# A nanobody against a Pseudomonas HEAT repeat protein

The target is a HEAT repeat domain-containing protein from an unclassified Pseudomonas.

Target sequence, possibly a single domain of the protein: MIEEKGYIAMLIGVLKDGRTAEERAAAARGLGFIGGEEAVVALSSTLAEGRTSEERGAAAESLGRALANSR

Starting nanobody, numbered sequentially along the chain: QVQLQESGGGLVQAGGSLRLSCAASGGISSISLMAWFRQAPGKAREFAAGIYFKGDSTDYEDSVKGRFTISRDNAKNTMYLQMNSLKPEDTAVYYCAAIPKSEKIYYNLEKRASYWGKGTQVTVSS

In silico complex, binder last:
């Protein structure tokens, strides 16, 4: 069965490469639920560098959730 | 190599409409995405809307979604921004930008755009 790593990588791909703010924000929220080091790194990059307020806001909320899950 | 020229700015009453144009010339085949940015007085320049050349998919900042429509005409190498329901908050200099195929097209596009127009002023009176 495909491991969680493969699905995390897919979500990171959408977070970075999604063409609409809505899909990038949704990917951020999904990564927040999963947590882990890869999610935290990707979410922090989007918070710092995201082009729209929607994806930056989603990344900020989700980063907090991901960090809580990683403890 | 690529030259961009904006037009269509001006003074308009709140609730009104404007259509901005960005004519592109030069090495246009090297471009993967064009975008509109805007800079209000005293504020950082921010992404407003973008259009990907492959597939013509579009992307919008929250504050303009539903009111602005980005489009382009391949035959004329021109990108448009139709701005409806204008608000005083939309007052800014609007810049056309182009991102080359060689550049990454994720995250903040401002640092990735190689070509910029001179800007066109849009003023929305209340």
């Amino acid at each position: 069965m495909i491991e969680e790593k493969g699905y995390i990588a897919m979500l990171i791909g959408v977070l970075k490469d999604g063409r609409t703010a809505e899909e990038r924000a949704a990917a951020a929220r999904g990564l927040g639920f999963i947590g882990g080091e890869e999610a935290v790194v990707a979410l922090s990059s989007t918070l710092a560098e995201g082009r729209t307020s929607e994806e930056r806001g989603a990344a900020a909320e989700s980063l907090g959730r991901a960090l809580a899950n990683s403890r | 190599q690529v030259q961009l020229q904006e037009s269509g700015g001006g003074l308009v009453q709140a609730g009104g409409s404007l259509r901005l144009s960005c004519a592109a010339s030069g090495g246009i085949s090297s471009i993967s995405l064009m975008a509109w940015f805007r800079q209000a007085p005293g504020k950082a320049r921010e992404f407003a809307a973008g259009i990907y050349f492959k597939g013509d998919s579009t992307d919008y900042e929250d504050s303009v979604k539903g009111r602005f429509t980005i489009s382009r005409d391949n035959a004329k190498n021109t990108m448009y921004l139709q701005m409806n329901s204008l608000k005083p908050e939309d007052t800014a200099v609007y810049y056309c930008a182009a991102i080359p195929k060689s550049e990454k097209i994720y995250y903040n596009l401002e640092k990735r755009a190689s070509y910029w127009g001179k800007g066109t002023q849009v003023t929305v009176s209340s």

Every structure and binding effect described here is a computed prediction, and none has been measured.

## Position 52 of CDR2, with changes in CDR3

Trial 1 makes the substitutions Y52Q and N108Y, and the variant is predicted to bind far more weakly than the starting design, which remains the incumbent. In that design, Tyr52 of CDR2 lies against the target's Arg19 and hydrogen-bonds to its Arg51, while Asn108 of CDR3 makes a backbone-to-backbone hydrogen bond with the target's Glu49. The variant cannot be placed reliably, so its contacts are unknown, and either change could be responsible.

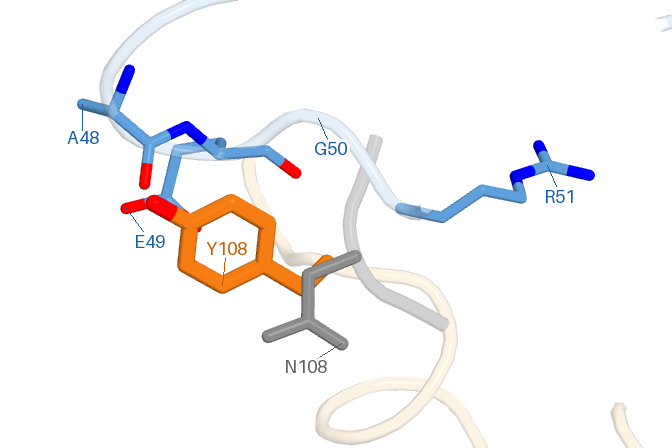
N108Y near target Ala48, Glu49, Gly50 and Arg51, with the variant laid onto the earlier pose and, as in all close-ups, the old side chain gray, the new one orange and target residues blue. Dashes in these pictures mark polar contacts in a single prediction; the discussion ignores those that don't recur across predictions.

Trial 2 pairs Y52Q with L109D and is predicted to destabilize the complex greatly. The nanobody's Leu109 normally rests against the target's Arg51, and again no trustworthy pose emerges. Aspartate might seem a natural partner for arginine, but arginine also offers a hydrocarbon stem and a flat face, which suit leucine and aromatic rings. This pair gives up both kinds of side chain, and their effects cannot be separated.

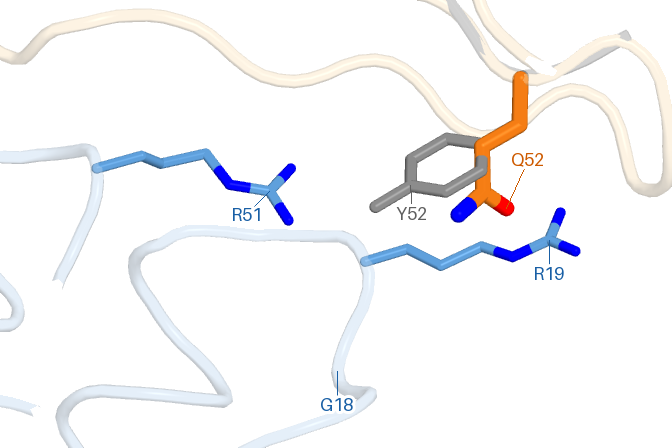
Y52Q near target Gly18, Arg19 and Arg51, with the variant laid onto the earlier pose.

In trial 3, Y52F alone gives weaker predicted binding. Phenylalanine is tyrosine without the hydroxyl, which makes this a clean comparison. The ring still lies against the target's Arg19, but the hydrogen bond to Arg51 disappears. The hydroxyl therefore seems to matter, letting one residue engage both arginines.

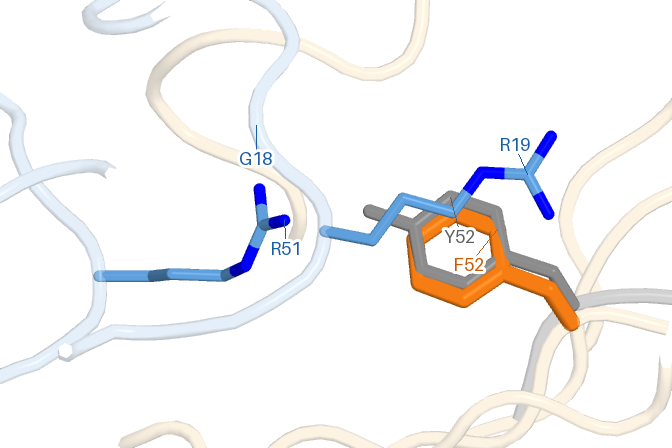
Y52F with target Gly18, Arg19 and Arg51.

Y52P, in trial 4, is predicted to be highly deleterious, and the binding mode becomes uncertain. Proline has neither the aromatic ring that meets the target's Arg19 nor the hydroxyl that reaches Arg51, and it constrains the backbone. The larger penalty compared with phenylalanine suggests that the ring, the local backbone shape or both also count. The incumbent keeps Tyr52.

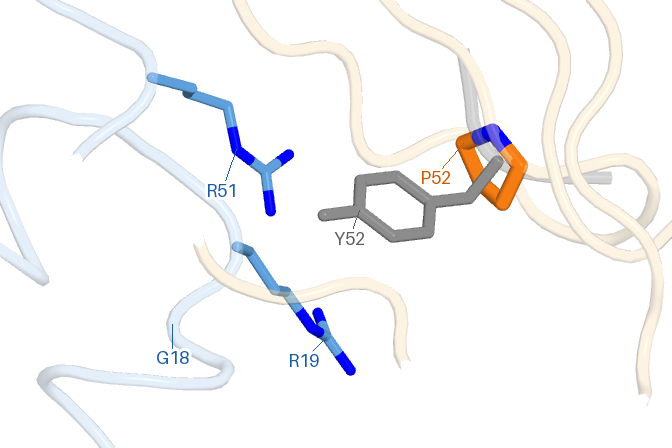
Y52P with target Gly18, Arg19 and Arg51.

## CDR3 and the far end of CDR2

Trial 5 introduces Y106G, which is predicted to be neutral. Tyr106 in CDR3 leans on the target's Lys16, whereas glycine only grazes Lys16, Asp17 and Arg51. The neighboring Tyr107 gains a hydrogen bond to the backbone of target Ala42 and a contact with Thr46, while the nanobody's Glu61 loses its packing against target Thr52. Either the ring at 106 contributes little or these adjustments make up for it. With no clear gain, the incumbent stays.

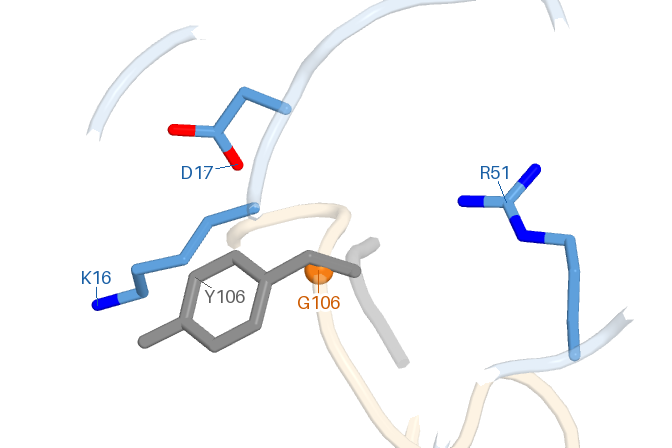
Y106G with target Lys16, Asp17 and Arg51.

With S57D and L109N together in trial 6, predicted binding is much weaker. Ser57 in CDR2 had hydrogen-bonded to the target's Arg19, and Leu109 had covered part of Arg51. No dependable pose shows what the replacements do. One adds a negative charge near an arginine and the other turns a nonpolar contact polar, but this trial alone cannot apportion the loss.

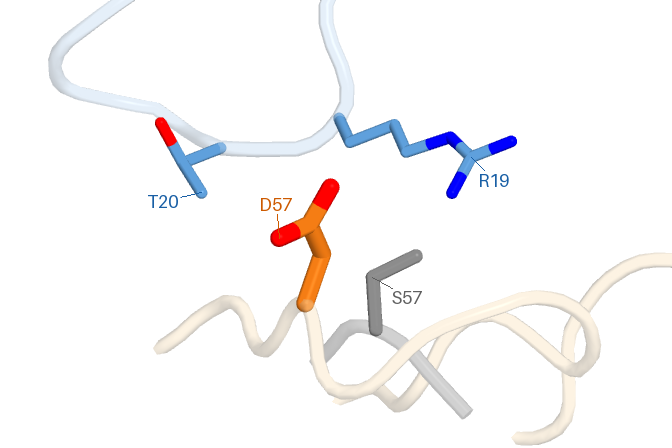
S57D with target Arg19 and Thr20.

Trial 7, I105Y, is predicted to diminish binding. Ile105 in CDR3 hydrogen-bonds to the target's Arg51 through its backbone. Tyr105 loses that bond and only brushes target Asp17, and a new contact between the nanobody's Asp62 and target Ser53 does not make up the difference. Side chains can govern backbone bonds indirectly, and here the bulky ring may shift the loop out of position.

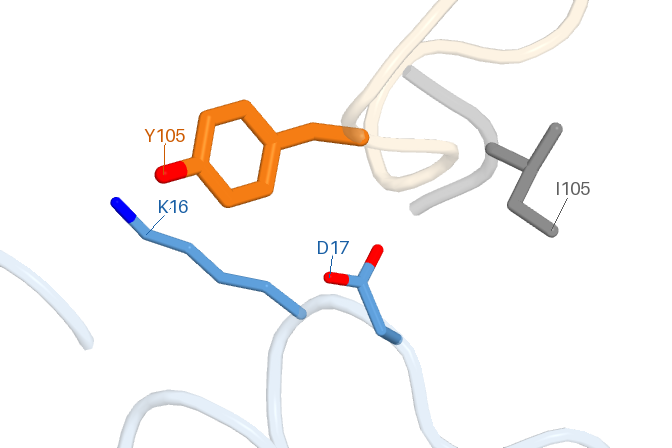
I105Y near target Lys16 and Asp17, with the old binder laid onto the new pose.

Trial 8 combines S57G and D59E, and the variant is predicted to bind far more weakly. Asp59 is richly connected in the incumbent: it forms salt bridges with the target's Arg24 and Arg51, hydrogen-bonds to the backbone of Ala21, and nestles against Arg19 and Thr20. Glutamate keeps the charge but is one carbon longer, which could spoil such a close fit. Glycine also removes the hydroxyl that bonded to Arg19, however, and without a reliable pose the cause stays open.

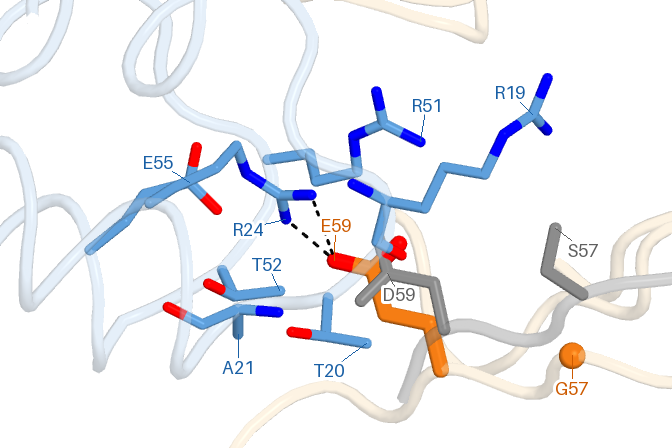
D59E and S57G with target Arg19, Thr20, Ala21, Arg24, Arg51, Thr52 and Glu55.

In trial 9, Y106K is predicted to destabilize the complex. The ring's contact with the target's Lys16 gives way to a hydrogen bond from the backbone of Lys106 to target Arg51. Since glycine was tolerated here, losing the ring is probably not the whole explanation. A likelier cost is the positive charge introduced near Lys16 and Arg51.

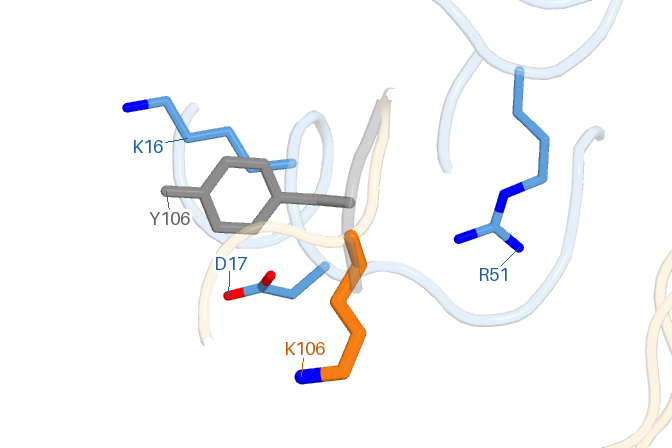
Y106K with target Lys16, Asp17 and Arg51.

Trial 10 takes N108Y by itself, and predicted binding is weaker. Tyr108 lies against the target's Glu49, but the backbone-to-backbone hydrogen bond with that residue is gone. As at position 105, a large ring appears to disturb a main-chain contact. The loss is smaller than in trial 1, which suggests that Y52Q added to the damage there. The starting design is still the incumbent.

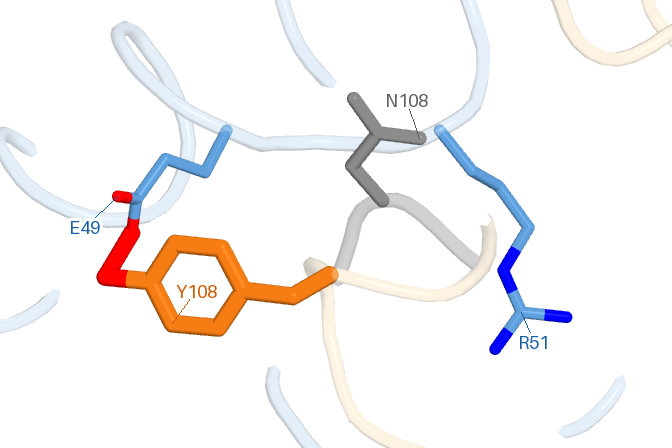
N108Y with target Glu49 and Arg51.

## CDR2 around the target's Arg19

Trial 11 brings together F53L and S57D and is predicted to boost binding. Position 53 of the nanobody makes no lasting contact with the target as either phenylalanine or leucine. At 57, serine's hydrogen bond to target Arg19 becomes a salt bridge, and the aspartate also fits against that arginine. The charge pairing is the more visible explanation, although an indirect effect of Leu53 cannot be excluded. The result also casts suspicion on L109N in trial 6. This variant becomes the incumbent, carrying both substitutions forward.

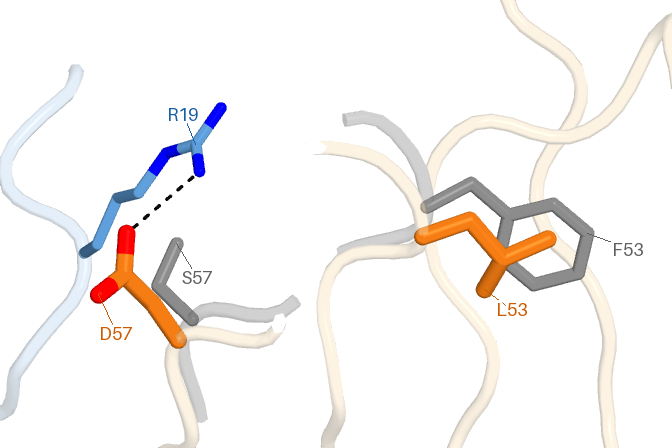
S57D and F53L with target Arg19.

With K54E in trial 12, the nanobody is predicted to bind more tightly than the new incumbent. Its residue 54 hydrogen-bonds to the target's Arg19 through the backbone both before and after, so direct contacts do not explain the gain. Longer-range electrostatics may: reversing the charge would turn repulsion from this arginine-rich patch into attraction, even without a salt bridge. Glu54 joins Leu53 and Asp57 in the incumbent.

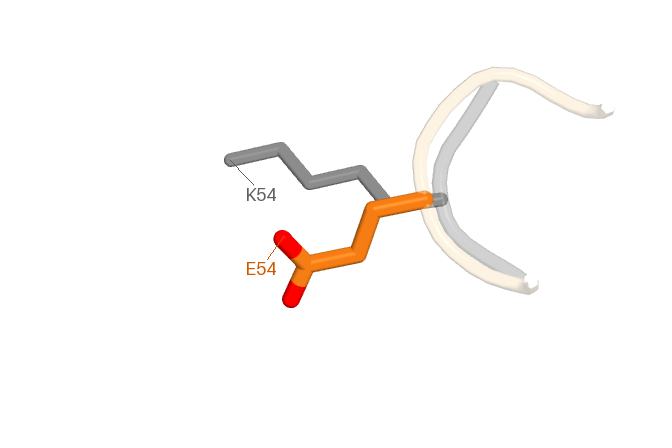
K54E, with no target residue close enough to be drawn.

## The loops along Arg51, Glu49 and Arg19 of the target

Trial 13 makes I105T and L109N, a pair predicted to be strongly deleterious. Thr105, branched near the backbone like isoleucine, preserves the main-chain hydrogen bond to the target's Arg51. Asn109, by contrast, keeps only a faint contact with that arginine. The contacts point toward the loss of leucine's packing, in agreement with trial 6, though neither substitution is isolated.

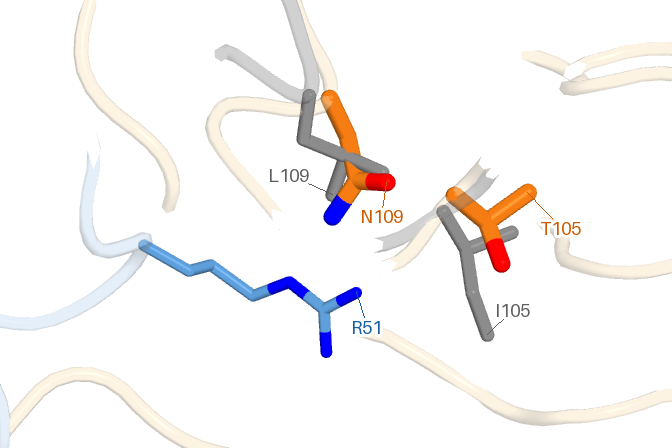
I105T and L109N with target Arg51.

For Y106T with L109Y, in trial 14, predicted binding is far weaker and no convincing pose is found. The residues replaced had rested against the target's Lys16 and Arg51, respectively. Position 106 tolerated glycine but not lysine, so threonine's effect is hard to judge. Tyrosine may simply be too large for the space that Leu109 fills. The incumbent retains both original residues.

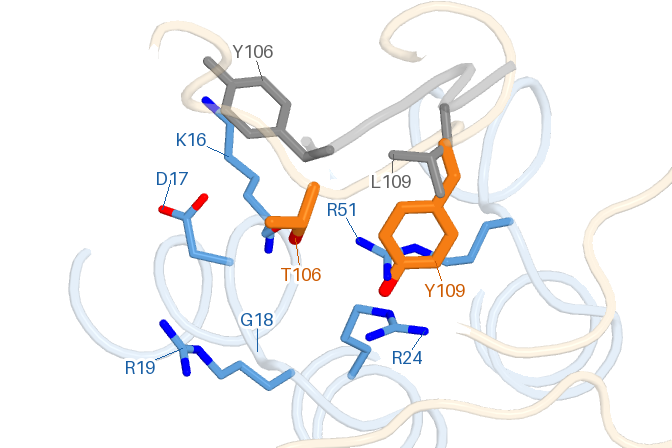
Y106T and L109Y near target Lys16, Asp17, Gly18, Arg19, Arg24 and Arg51, with the variant laid onto the earlier pose.

Trial 15, Y107K with N108H, is predicted to diminish binding sharply. In the incumbent, Tyr107 spreads across the target's Lys16, Ser45, Thr46 and Glu49, while Asn108 touches Glu49 and bonds to its backbone. The variant sits in a different pose, with Lys107 just skimming target Ala48 and His108 making no consistent contact. A flexible lysine probably cannot replace the broad surface of a ring, even with a glutamate nearby, but histidine may share the blame.

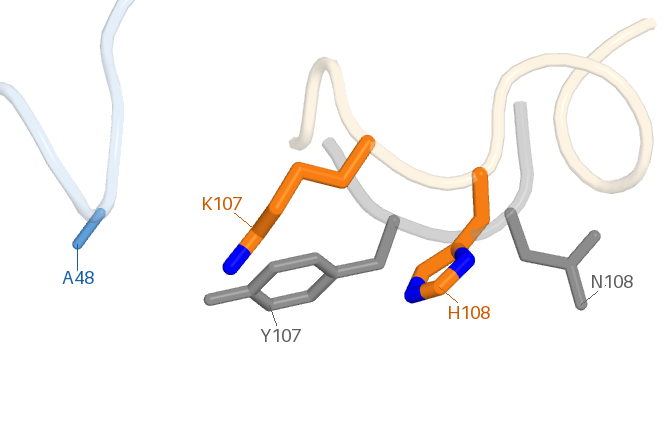
Y107K and N108H near target Ala48, with the old binder laid onto the new pose.

In trial 16, D57S and N108D give a variant predicted to bind more weakly. Ser57 still touches the target's Arg19, but the salt bridge is lost. Asp108 keeps the backbone bond to target Glu49, yet no longer packs against it and brings a like charge close by. Elsewhere, Tyr107 trades its contact with target Thr46 for a backbone hydrogen bond to Arg51, and Glu61 regains contact with target Thr52. The result fits a useful role for Asp57, though either substitution could account for it.

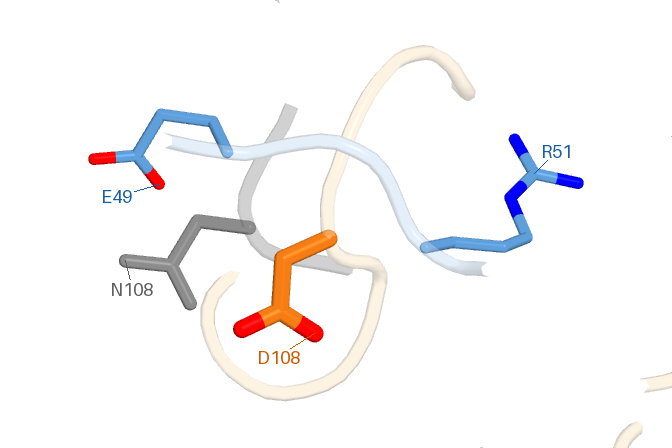
N108D with target Glu49 and Arg51.

Trial 17 combines E54W and G55E and is predicted to destabilize the complex. The nanobody's Gly55 hardly reached the target's Arg19, whereas Glu55 lies against it and forms a salt bridge. Trp54, however, makes no persistent contact, so the backbone hydrogen bond from that position to Arg19 is lost. Glu61 again picks up target Thr52, and Asn108 loses its packing against target Glu49. The new salt bridge is evidently not enough, perhaps because the bulky tryptophan or the loss of a flexible glycine reshapes CDR2. The incumbent is unchanged.

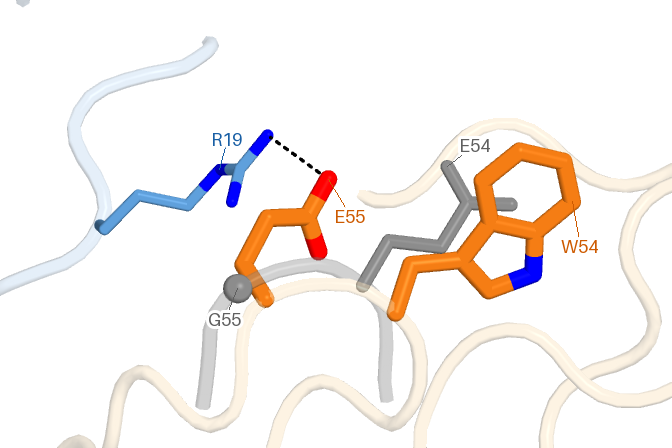
G55E and E54W with target Arg19.

## The interface as a whole

The best design overall comes from trial 12 and carries F53L, K54E and S57D. It is predicted to bind far more tightly than the starting nanobody, with moderate confidence in the modelled interface.

Final sequence: QVQLQESGGGLVQAGGSLRLSCAASGGISSISLMAWFRQAPGKAREFAAGIYLEGDDTDYEDSVKGRFTISRDNAKNTMYLQMNSLKPEDTAVYYCAAIPKSEKIYYNLEKRASYWGKGTQVTVSS

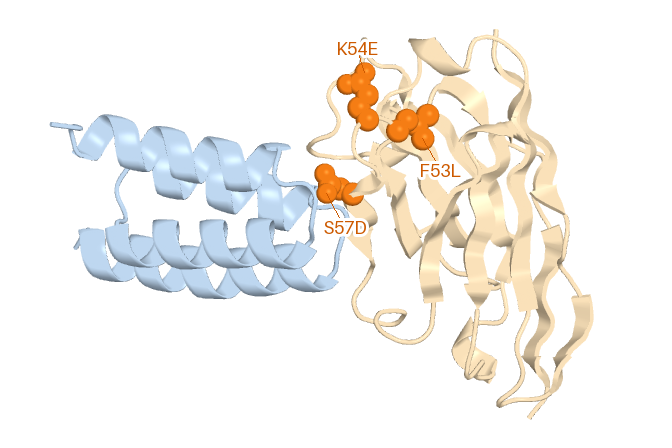
The final complex, with the target pale blue, the binder pale orange and the side chains that differ from the start shown as orange spheres.

The predictions favor an acidic CDR2 facing the target's Arg19, Arg24 and Arg51. Tyrosine at 52 supplies a ring for Arg19 and a hydroxyl for Arg51, Asp57 pairs with Arg19, and Asp59 bridges Arg24 and Arg51. Glutamate is preferred to lysine at 54, apparently for its charge.

In CDR3, they favor keeping Ile105 and Asn108, whose backbones bond to the target's Arg51 and Glu49. A broad aromatic at 107 and a medium-sized nonpolar residue at 109 also look important, although these were changed only alongside other positions. Position 106 can do without its ring.

The framework completes the modelled interface, though no trial probes it. Phe47 lies against target Arg51 and Thr52, Glu61 and Asp62 hydrogen-bond to target Ser53, and Lys65 pairs with the target's Glu22 and Glu54.

The predictions argue against losing the hydroxyl or ring at 52, placing lysine at 54 or 106, and putting bulky rings at 105 or 108. With less certainty, they also disfavor polar or oversized residues at 109 and a longer acid at 59. Negative charge near the target's arginines appears most useful when the existing packing and backbone hydrogen bonds stay intact.